Substitutions in a minibinder against a DUF2262 protein

The target was a DUF2262 domain-containing protein from Nostocales.

Target sequence: MDLPIIKHEILGKLVYNAELDWYESQIVVDETPISLSFSIENNHEVESILARASDVVRYLKHYAKDAEEYAVRKLLELKNETWLDEDETFLTSEEFKNQIILEGLVFSPDGEVEFYYNDGNIFFGHCIILTMDKDNCFIGAMIAG

Starting binder sequence: MDLEKILKVIKYAIKIFSKRFSKDFLEEDFEEYKDGPIYFSKDGNRLYLYTKDGNPFYIEIID

Here is the predicted structure of the unmutated complex.
């Protein structure tokens, strides 16, 4: 391994992934593993990125609830108007939230955090990507796959 | 959307897909998208990236 392992009390063991050019770790929330990725471009960014990530992870239930509400606001209508399969009925807000599953968080040097959700097949295996800004406001949604 | 943001999305998707699929499969597809064509929808909210072999990757930006 070309870069050192970073050990963190909250974020776990951060290991450099050379193929993807970032550090990675994993946490477990309610028995579900969540992947963490860290874009650390230089040494003076390390402390701030890890402090940001620690705060987000410490209060993750709160931010995930906000993420789910944001996802409904931005994506439920899109599902029901353009992504329904033949004979599929409209999804409710609660059904939408119950089907998506948080799988990953990506921390950037500018303080942005991307929440990567498994779509629960709502968008036929595309992932749902929600961007939270440095002030903890959700500002963007994408589907990709 | 700029190219850097598109590549970031592809990098993250590879990590997520590697949990669902063989790592070897997804790793090859990621590198092939870097040199392939990119098409935009008329409104600019949909991107279609292709490998040289024609395998698609889709991004939709929600306003």
């Amino acid at each position: 391994m070309d870069l050192p392992i970073i050990k963190h009390e909250i974020l776990g063991k951060l290991v450099y992934n050379a193929e993807l050019d970032w550090y990675e770790s994993q946490i477990v929330v309610d028995e579900t593993p969540i992947s963490l990725s860290f874009s650390i471009e230089n040494n003076h960014e390390v402390e701030s990125i890890l402090a940001r990530a620690s705060d987000v992870v410490r209060y993750l239930k709160h931010y995930a609830k906000d993420a789910e509400e944001y996802a409904v606001r931005k994506l439920l209508e899109l599902k029901n108007e353009t992504w329904l399969d033949e004979d599929e009925t409209f999804l409710t807000s609660e059904e939408f939230k119950n089907q998506i599953i948080l799988e990953g968080l990506v921390f950037s040097p500018d303080g942005e955090v991307e929440f990567y959700y498994n779509d629960g097949n709502i968008f036929f295996g595309h992932c749902i990507i929600l961007t939270m800004d440095k002030d903890n406001c959700f500002i963007g949604a994408m589907i990709a796959g | 959307m700029d190219l850097e943001k598109i590549l970031k999305v592809i990098k993250y998707a590879i990590k997520i897909f590697s949990k669902r699929f063989s790592k070897d499969f997804l790793e090859e597809d990621f590198e092939e998208y870097k040199d392939g064509p990119i098409y935009f929808s008329k409104d600019g909210n949909r991107l279609y990236l292709y490998t040289k072999d024609g395998n698609p990757f889709y991004i939709e930006i929600i306003d």

All structures and binding outcomes described here were computed, and none was measured in an experiment.

1. For this binder, F57Y with Y58H was predicted to hinder binding. In the parent, meaning the best design so far, binder Phe57 lay against target Ala144 and Gly145, while Tyr58 leaned on target Trp83 and made a backbone hydrogen bond with Gly145. The variant could not be placed reliably. More polar rings may have suited this patch poorly, but the starting design stayed.

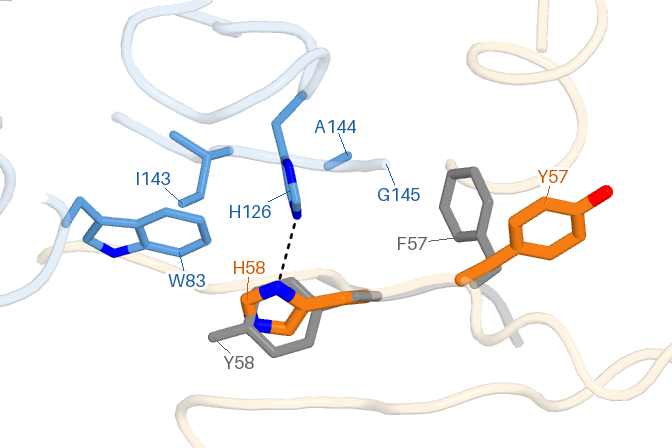
Y58H and F57Y near target Trp83, Ala144 and Gly145, with old side chains in gray, new ones in orange and target residues in blue. Here and below, any dashes link polar atoms that lie close in one sampled model; the text counts only contacts that most of the models share.

2. K11Q with F57Y seemed, in the prediction, to hurt binding badly. Binder Lys11 had rested on target Leu20 and Trp22 and hydrogen-bonded to the Leu20 backbone. Glutamine is shorter and uncharged, but without a dependable pose its effect could not be separated from that of Tyr57. Neither was kept.

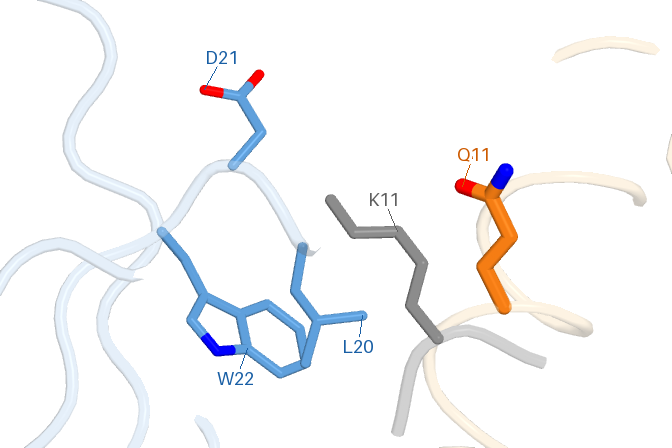
K11Q laid onto the parent's pose, near target Leu20, Asp21 and Trp22.

3. The combination K11E, Y12W and F57Y weakened the modelled interface and was dropped. Binder Tyr12 had sat among target Trp22, Val106, Glu114 and Tyr116. Tryptophan may have crowded that site, and glutamate could not donate the hydrogen bond that Lys11 had made. The variant's position was too uncertain to check either idea.

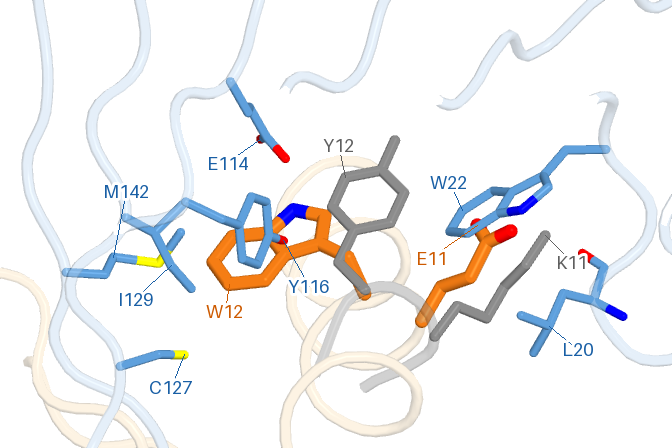
Y12W and K11E laid onto the parent's pose, near target Leu20, Trp22, Glu114 and Tyr116.

4. The predicted outcome of K19S, R20N and F57H for engagement of the target was a large loss. Binder Lys19 had hydrogen-bonded to target Ser35, and binder Arg20 had formed a salt bridge with target Glu103. No trustworthy complex emerged. Removing two long, positive side chains from an acidic surface was a plausible cause, as was the polar ring at 57. The parent stood.

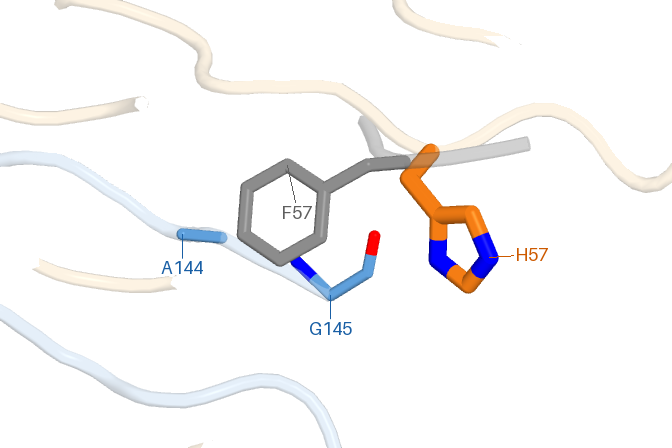
F57H beside target Ala144 and Gly145.

5. In the E27R variant, predicted recognition of the target was improved over the parent. Binder Glu27, in the second helix, had pressed against target Glu19, putting two negative charges together. Arg27 only grazed that residue, so the benefit probably came from relieving repulsion. This variant became the parent.

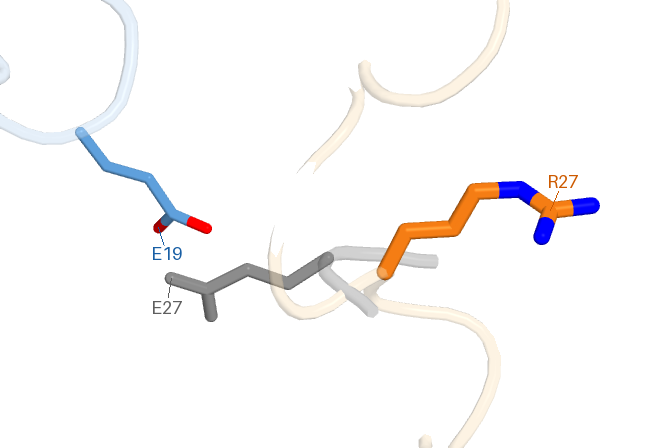
E27R beside target Glu19.

6. Together, F17V, E28D and F30R were predicted to hinder binding. The binder shifted, and Val17 lay on target Ala144, whereas Phe17 had lain on Cys127. Neither Asp28 nor Arg30 made steady contact. Despite some gains along the first helix, binder Lys11 lost its hold on target Leu20 and Trp22. Valine may have been too short to hold the helix in place. All three were discarded.

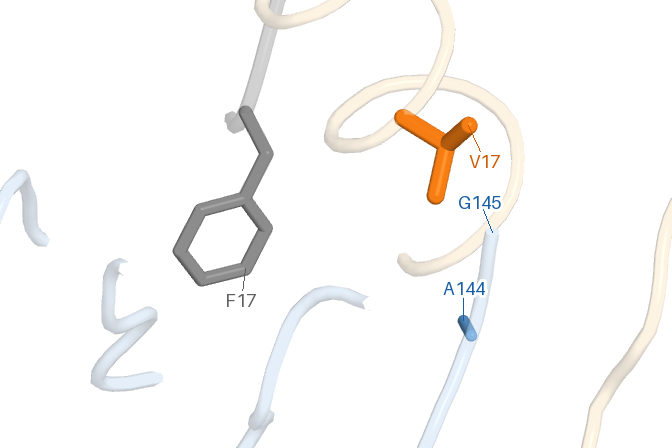
F17V near target Ala144 and Gly145, with the parent laid onto the new pose.

7. R20D with D63M appeared to hurt predicted binding severely and was rejected. In this parent, binder Arg20 paired with target Asp119 and hydrogen-bonded to Asn118 and the Gly125 backbone. Aspartate would bring a like charge to that loop. Binder Asp63 had bonded to target Lys74 through its backbone, which methionine could also offer. Suspicion therefore fell on R20D, although no reliable pose supported this.

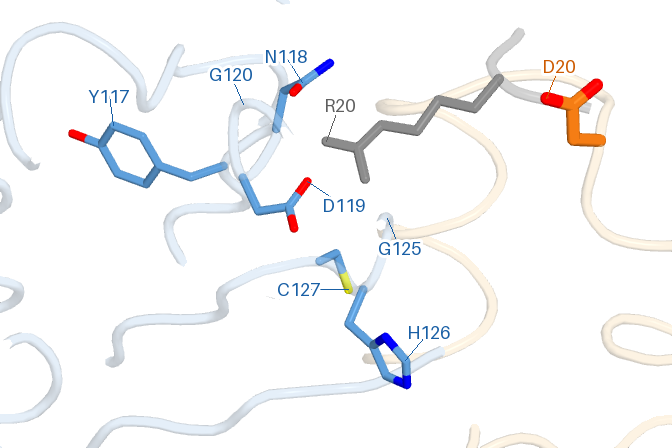
R20D laid onto the parent's pose, near target Asn118, Asp119 and Gly125.

8. K15F with F17L strengthened the modelled interface. Binder Lys15 had made a salt bridge with target Glu24 and a hydrogen bond with Ser35. Phe15 gave these up and nestled against target Leu20 and Trp22, a nonpolar patch well suited to a ring. Leu17 preserved the contact with target Cys127, while binder Arg20 gained a hydrogen bond to the target His126 backbone. Both substitutions were carried forward, their shares of the gain unknown.

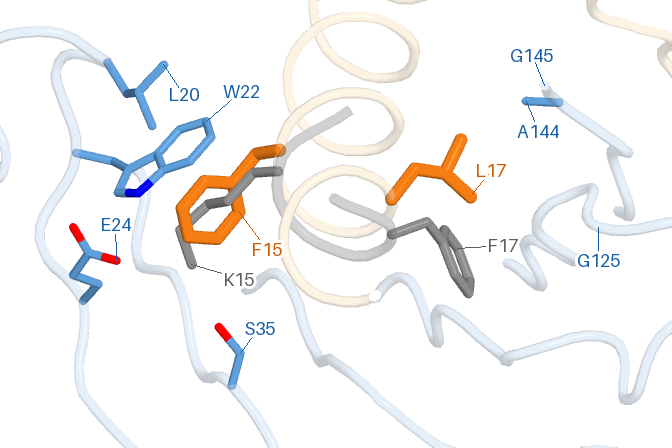
K15F and F17L, with target residues including Leu20, Trp22, Glu24 and Ser35.

9. For engagement of the target, the computed outcome of F57Q was a large loss. Binder Phe57, in the third strand, had covered target Ala144 and Gly145, and the glutamine variant found no convincing placement. Such small residues leave a flat surface that probably favored a broad, nonpolar ring. This lone substitution suggested that changing Phe57 had also contributed to the earlier losses. Phe57 stayed.

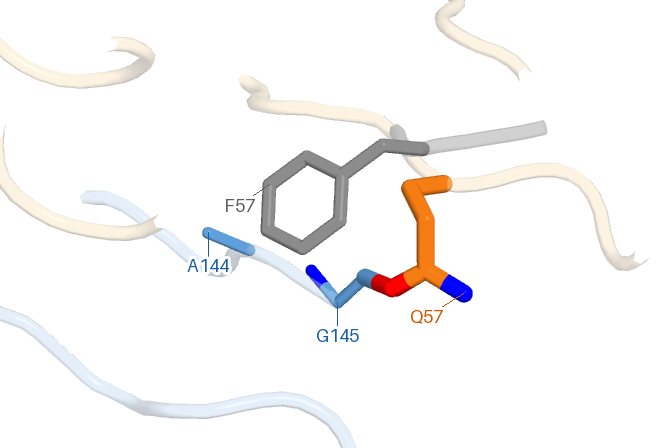
F57Q beside target Ala144 and Gly145.

10. With F30W, modelled recognition of the target was better than in the parent. Binder Phe30 had made no steady contact, whereas the larger Trp30 reached target Leu20, plausibly burying more of that nonpolar side chain. Binder Arg20 also regained its salt bridge with target Asp119. Trp30 was carried forward.

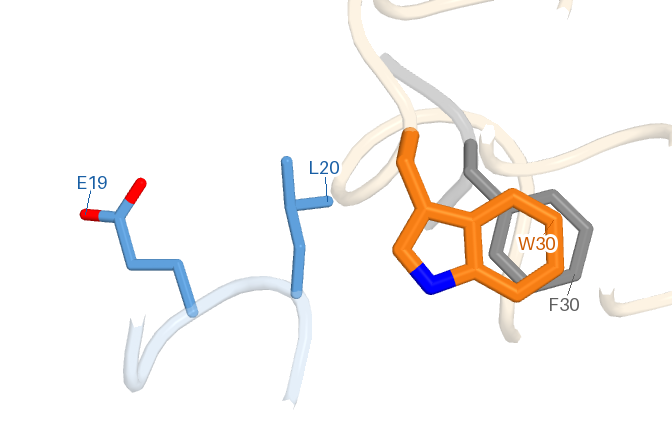
F30W near target Glu19 and Leu20.

11. L17M, R20K and F57I were predicted to hinder binding greatly. Met17 still touched target Cys127, but Ile57 covered only Gly145 and no longer Ala144. Binder Arg20 had engaged target Glu103, Asn118, Asp119, Gly125 and His126, whereas Lys20 merely brushed Glu103. Positive charge alone apparently could not replace arginine's flat group of hydrogen-bond donors, though Ile57 may have shared the cost. The parent was retained.

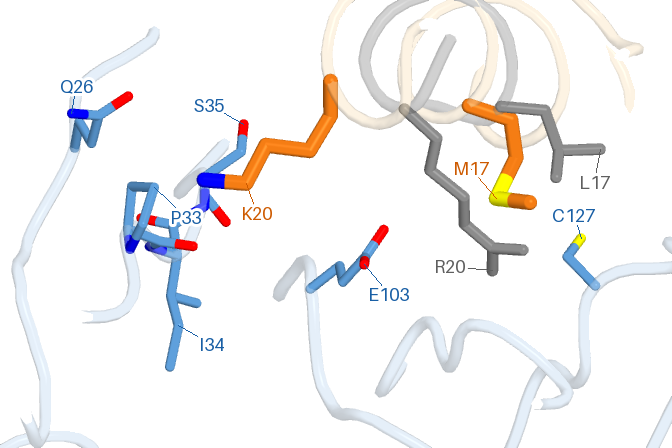
R20K and L17M with target residues including Ser35, Glu103 and Cys127, the parent laid onto the new pose.

12. K8A, Y12V and A13T together seemed to help predicted binding. Ala8 surrendered a salt bridge with target Glu41. Val12 kept tyrosine's contacts with target Trp22, Val106 and Tyr116 but lost those with Ser35 and Ser37. Thr13 settled onto target Cys127 and Ala144, filling space that alanine had scarcely reached. Elsewhere, binder Lys5 paired with target Glu114, while Arg20 lost its bonds to target Asp119 and His126. Redistributing bulk may have seated the helix better, and all three entered the parent.

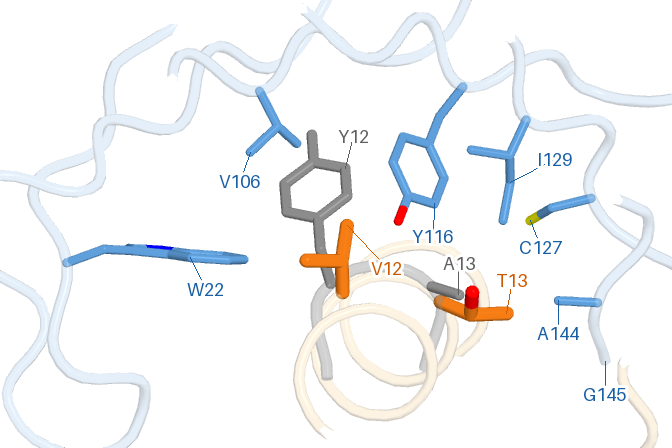
Y12V and A13T near target Trp22, Val106, Tyr116, Cys127 and Ala144.

13. E60I left the modelled interface about as strong as before. The binder side chain traded target Leu78 for Trp83, while the backbone hydrogen bond with target Ile143 persisted. That strand pairing probably mattered more than the side chain. With no clear gain, Glu60 remained.

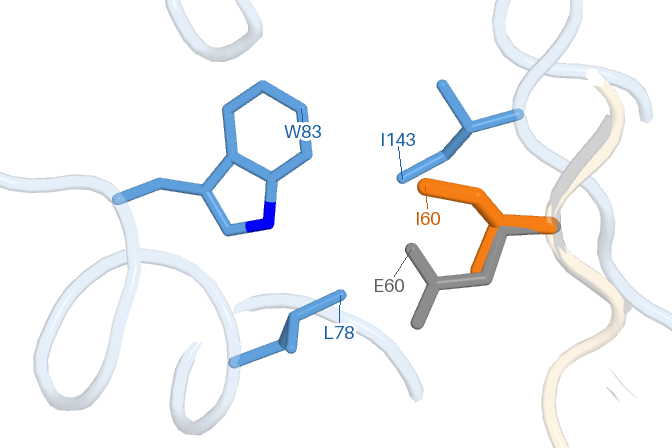
E60I near target Leu78, Trp83 and Ile143.

14. The predicted result of I61R with I62K was a large loss of engagement. Binder Ile61 had rested on target Met142, and Ile62 on Lys74, Leu75 and Ala141, with a backbone hydrogen bond to Ala141. The variant had no credible pose and was set aside. Charged residues presumably fitted these largely nonpolar sites badly, and isoleucine also favors a strand more strongly.

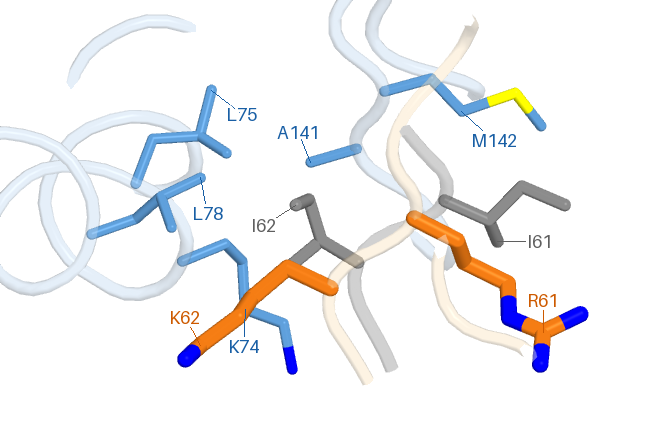
I62K and I61R near target Lys74, Leu75, Ala141 and Met142.

15. In the variant with K5N and T13Y, computed recognition was far poorer than in the parent. Asn5 lost the salt bridge with target Glu114, and Tyr13 made no steady contact where threonine had touched target Cys127 and Ala144. Binder Val9 and Leu17 also came away from target Met142 and Cys127, respectively, suggesting that tyrosine was too large to fit under the helix. Neither was adopted.

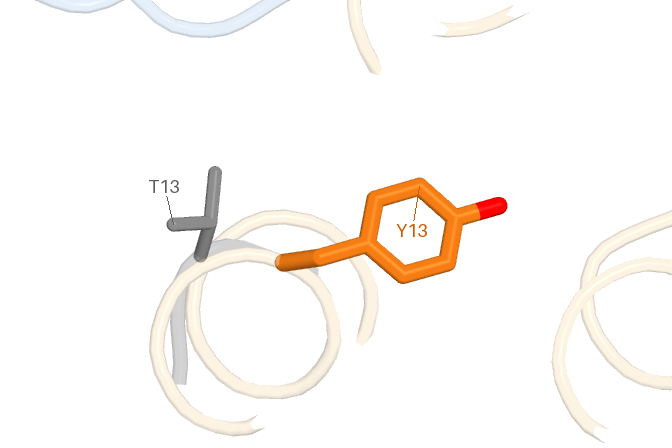
T13Y with the parent laid onto the new pose and no target residue near enough to draw.

16. L17F with E60Q was predicted to hinder binding sharply, so the parent stayed. Gln60 kept its contact with target Leu78 and its backbone bond to Ile143. Phe17 spread from target Cys127 onto Glu103, Tyr117 and Asn118, but binder Lys11, Thr13 and Lys19 each lost an interaction. Phenylalanine had been tolerated here in earlier parents, so it may have fitted poorly only in the remodelled helix, and Gln60 could not be cleared.

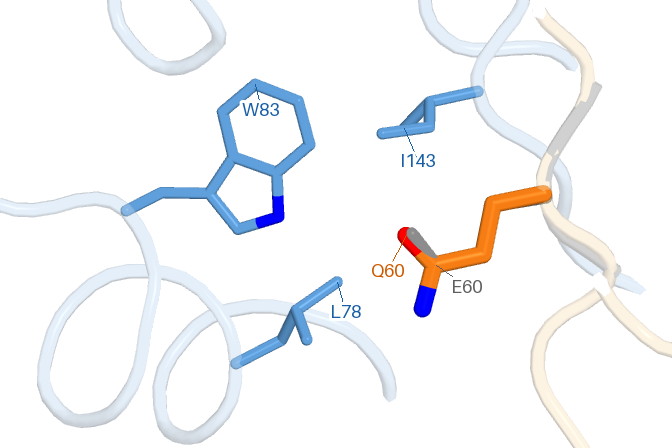
E60Q near target Leu78, Trp83 and Ile143.

17. P56L seemed binding-neutral in the prediction and was not kept. Proline and leucine alike only skimmed target Gly145. The salt bridge from binder Lys5 to target Glu114 disappeared without evident cost, hinting that it was dispensable.

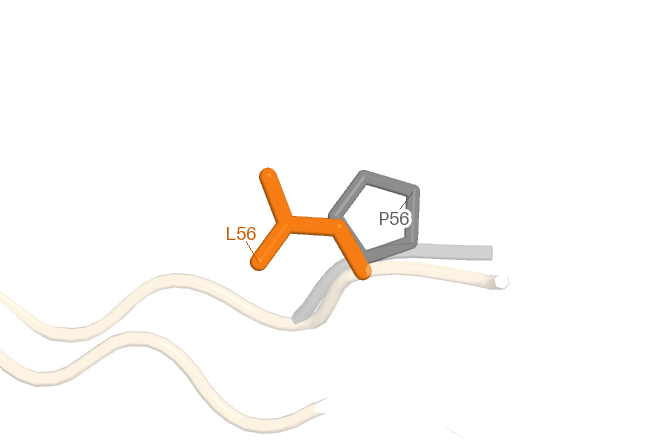
P56L, with no target residue near enough to draw.

18. K11H with Y58K greatly weakened the modelled interface. Binder Lys11 had bonded to the target Leu20 backbone, and Tyr58 had lain on target Trp83. Histidine may have lacked the reach for the first interaction, and lysine had no ring for the second. The pose was too uncertain to tell, and both were dropped.

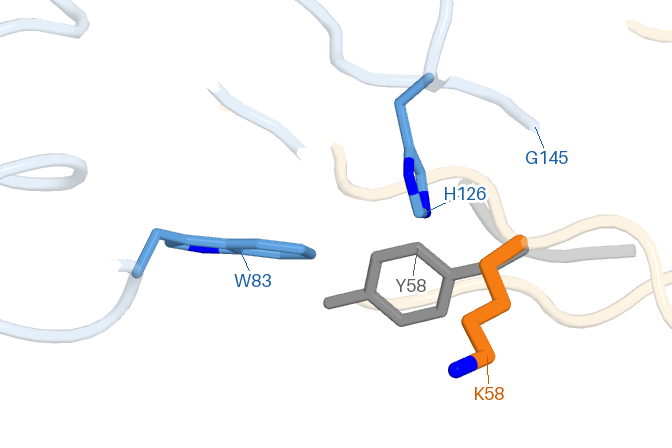
Y58K near target Trp83, His126 and Gly145.

19. The computed outcome of I16F with D63N for engagement was an improvement. Binder Ile16 had touched target Glu103 and Tyr116, and Phe16 extended this to Ser35 and Gly104, where the absence of a side chain plausibly left room for a ring. Asn63 kept the backbone bond to target Lys74. Binder Arg20 recovered its bonds to target Asp119 and His126, although Val12 lost touch with target Val106. The contacts pointed to Phe16, but neither substitution was tested alone. Both were kept.

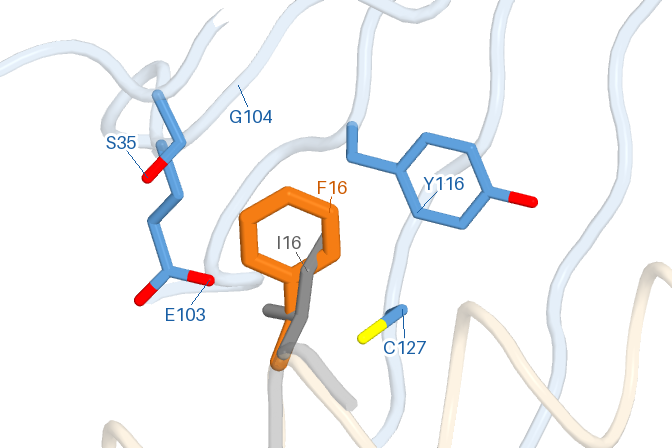
I16F near target Ser35, Glu103, Gly104 and Tyr116.

That last variant was the best overall, with a confidently modelled interface and far better predicted binding than the start. It carried K8A, Y12V, A13T, K15F, I16F, F17L, E27R, F30W and D63N.

Final binder sequence: MDLEKILAVIKVTIFFLSKRFSKDFLREDWEEYKDGPIYFSKDGNRLYLYTKDGNPFYIEIIN

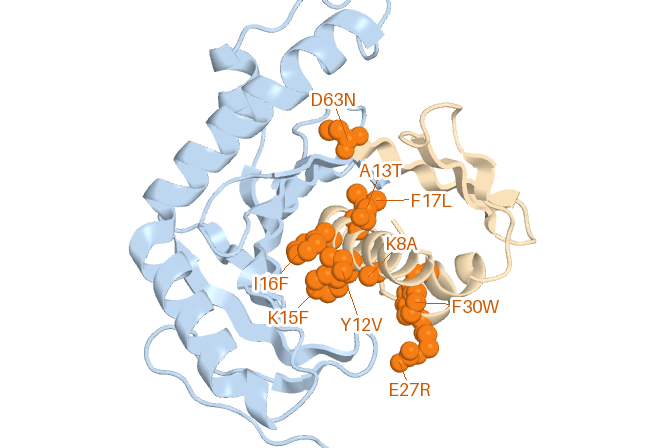
The final complex, with the target pale blue, the binder pale orange and side chains that differ from the start as orange spheres.

The predictions favored a closely fitted first helix, with compact side chains at binder positions 12 and 13, leucine at 17 over target Cys127, and phenylalanines at 15 and 16 over target Leu20, Trp22, Gly104 and Tyr116. They favored keeping binder Lys11 at the target Leu20 backbone and Arg20 between target Glu103 and Asp119. In the second helix they preferred arginine to glutamate at 27, near target Glu19, and tryptophan at 30, although its contact with Leu20 was not evident in the final complex.

Along the binder's third strand, they favored backbone pairing with target Ala141, Ile143 and Gly145, supported by Phe57, Tyr58 and the isoleucines at 61 and 62. Positions 56 and 60 looked more forgiving. The clearest thing to avoid was trading Phe57 for a polar residue. On evidence from combined substitutions, the predictions also disfavored replacing Arg20, placing a large ring at 13, and putting charges at 58, 61 or 62.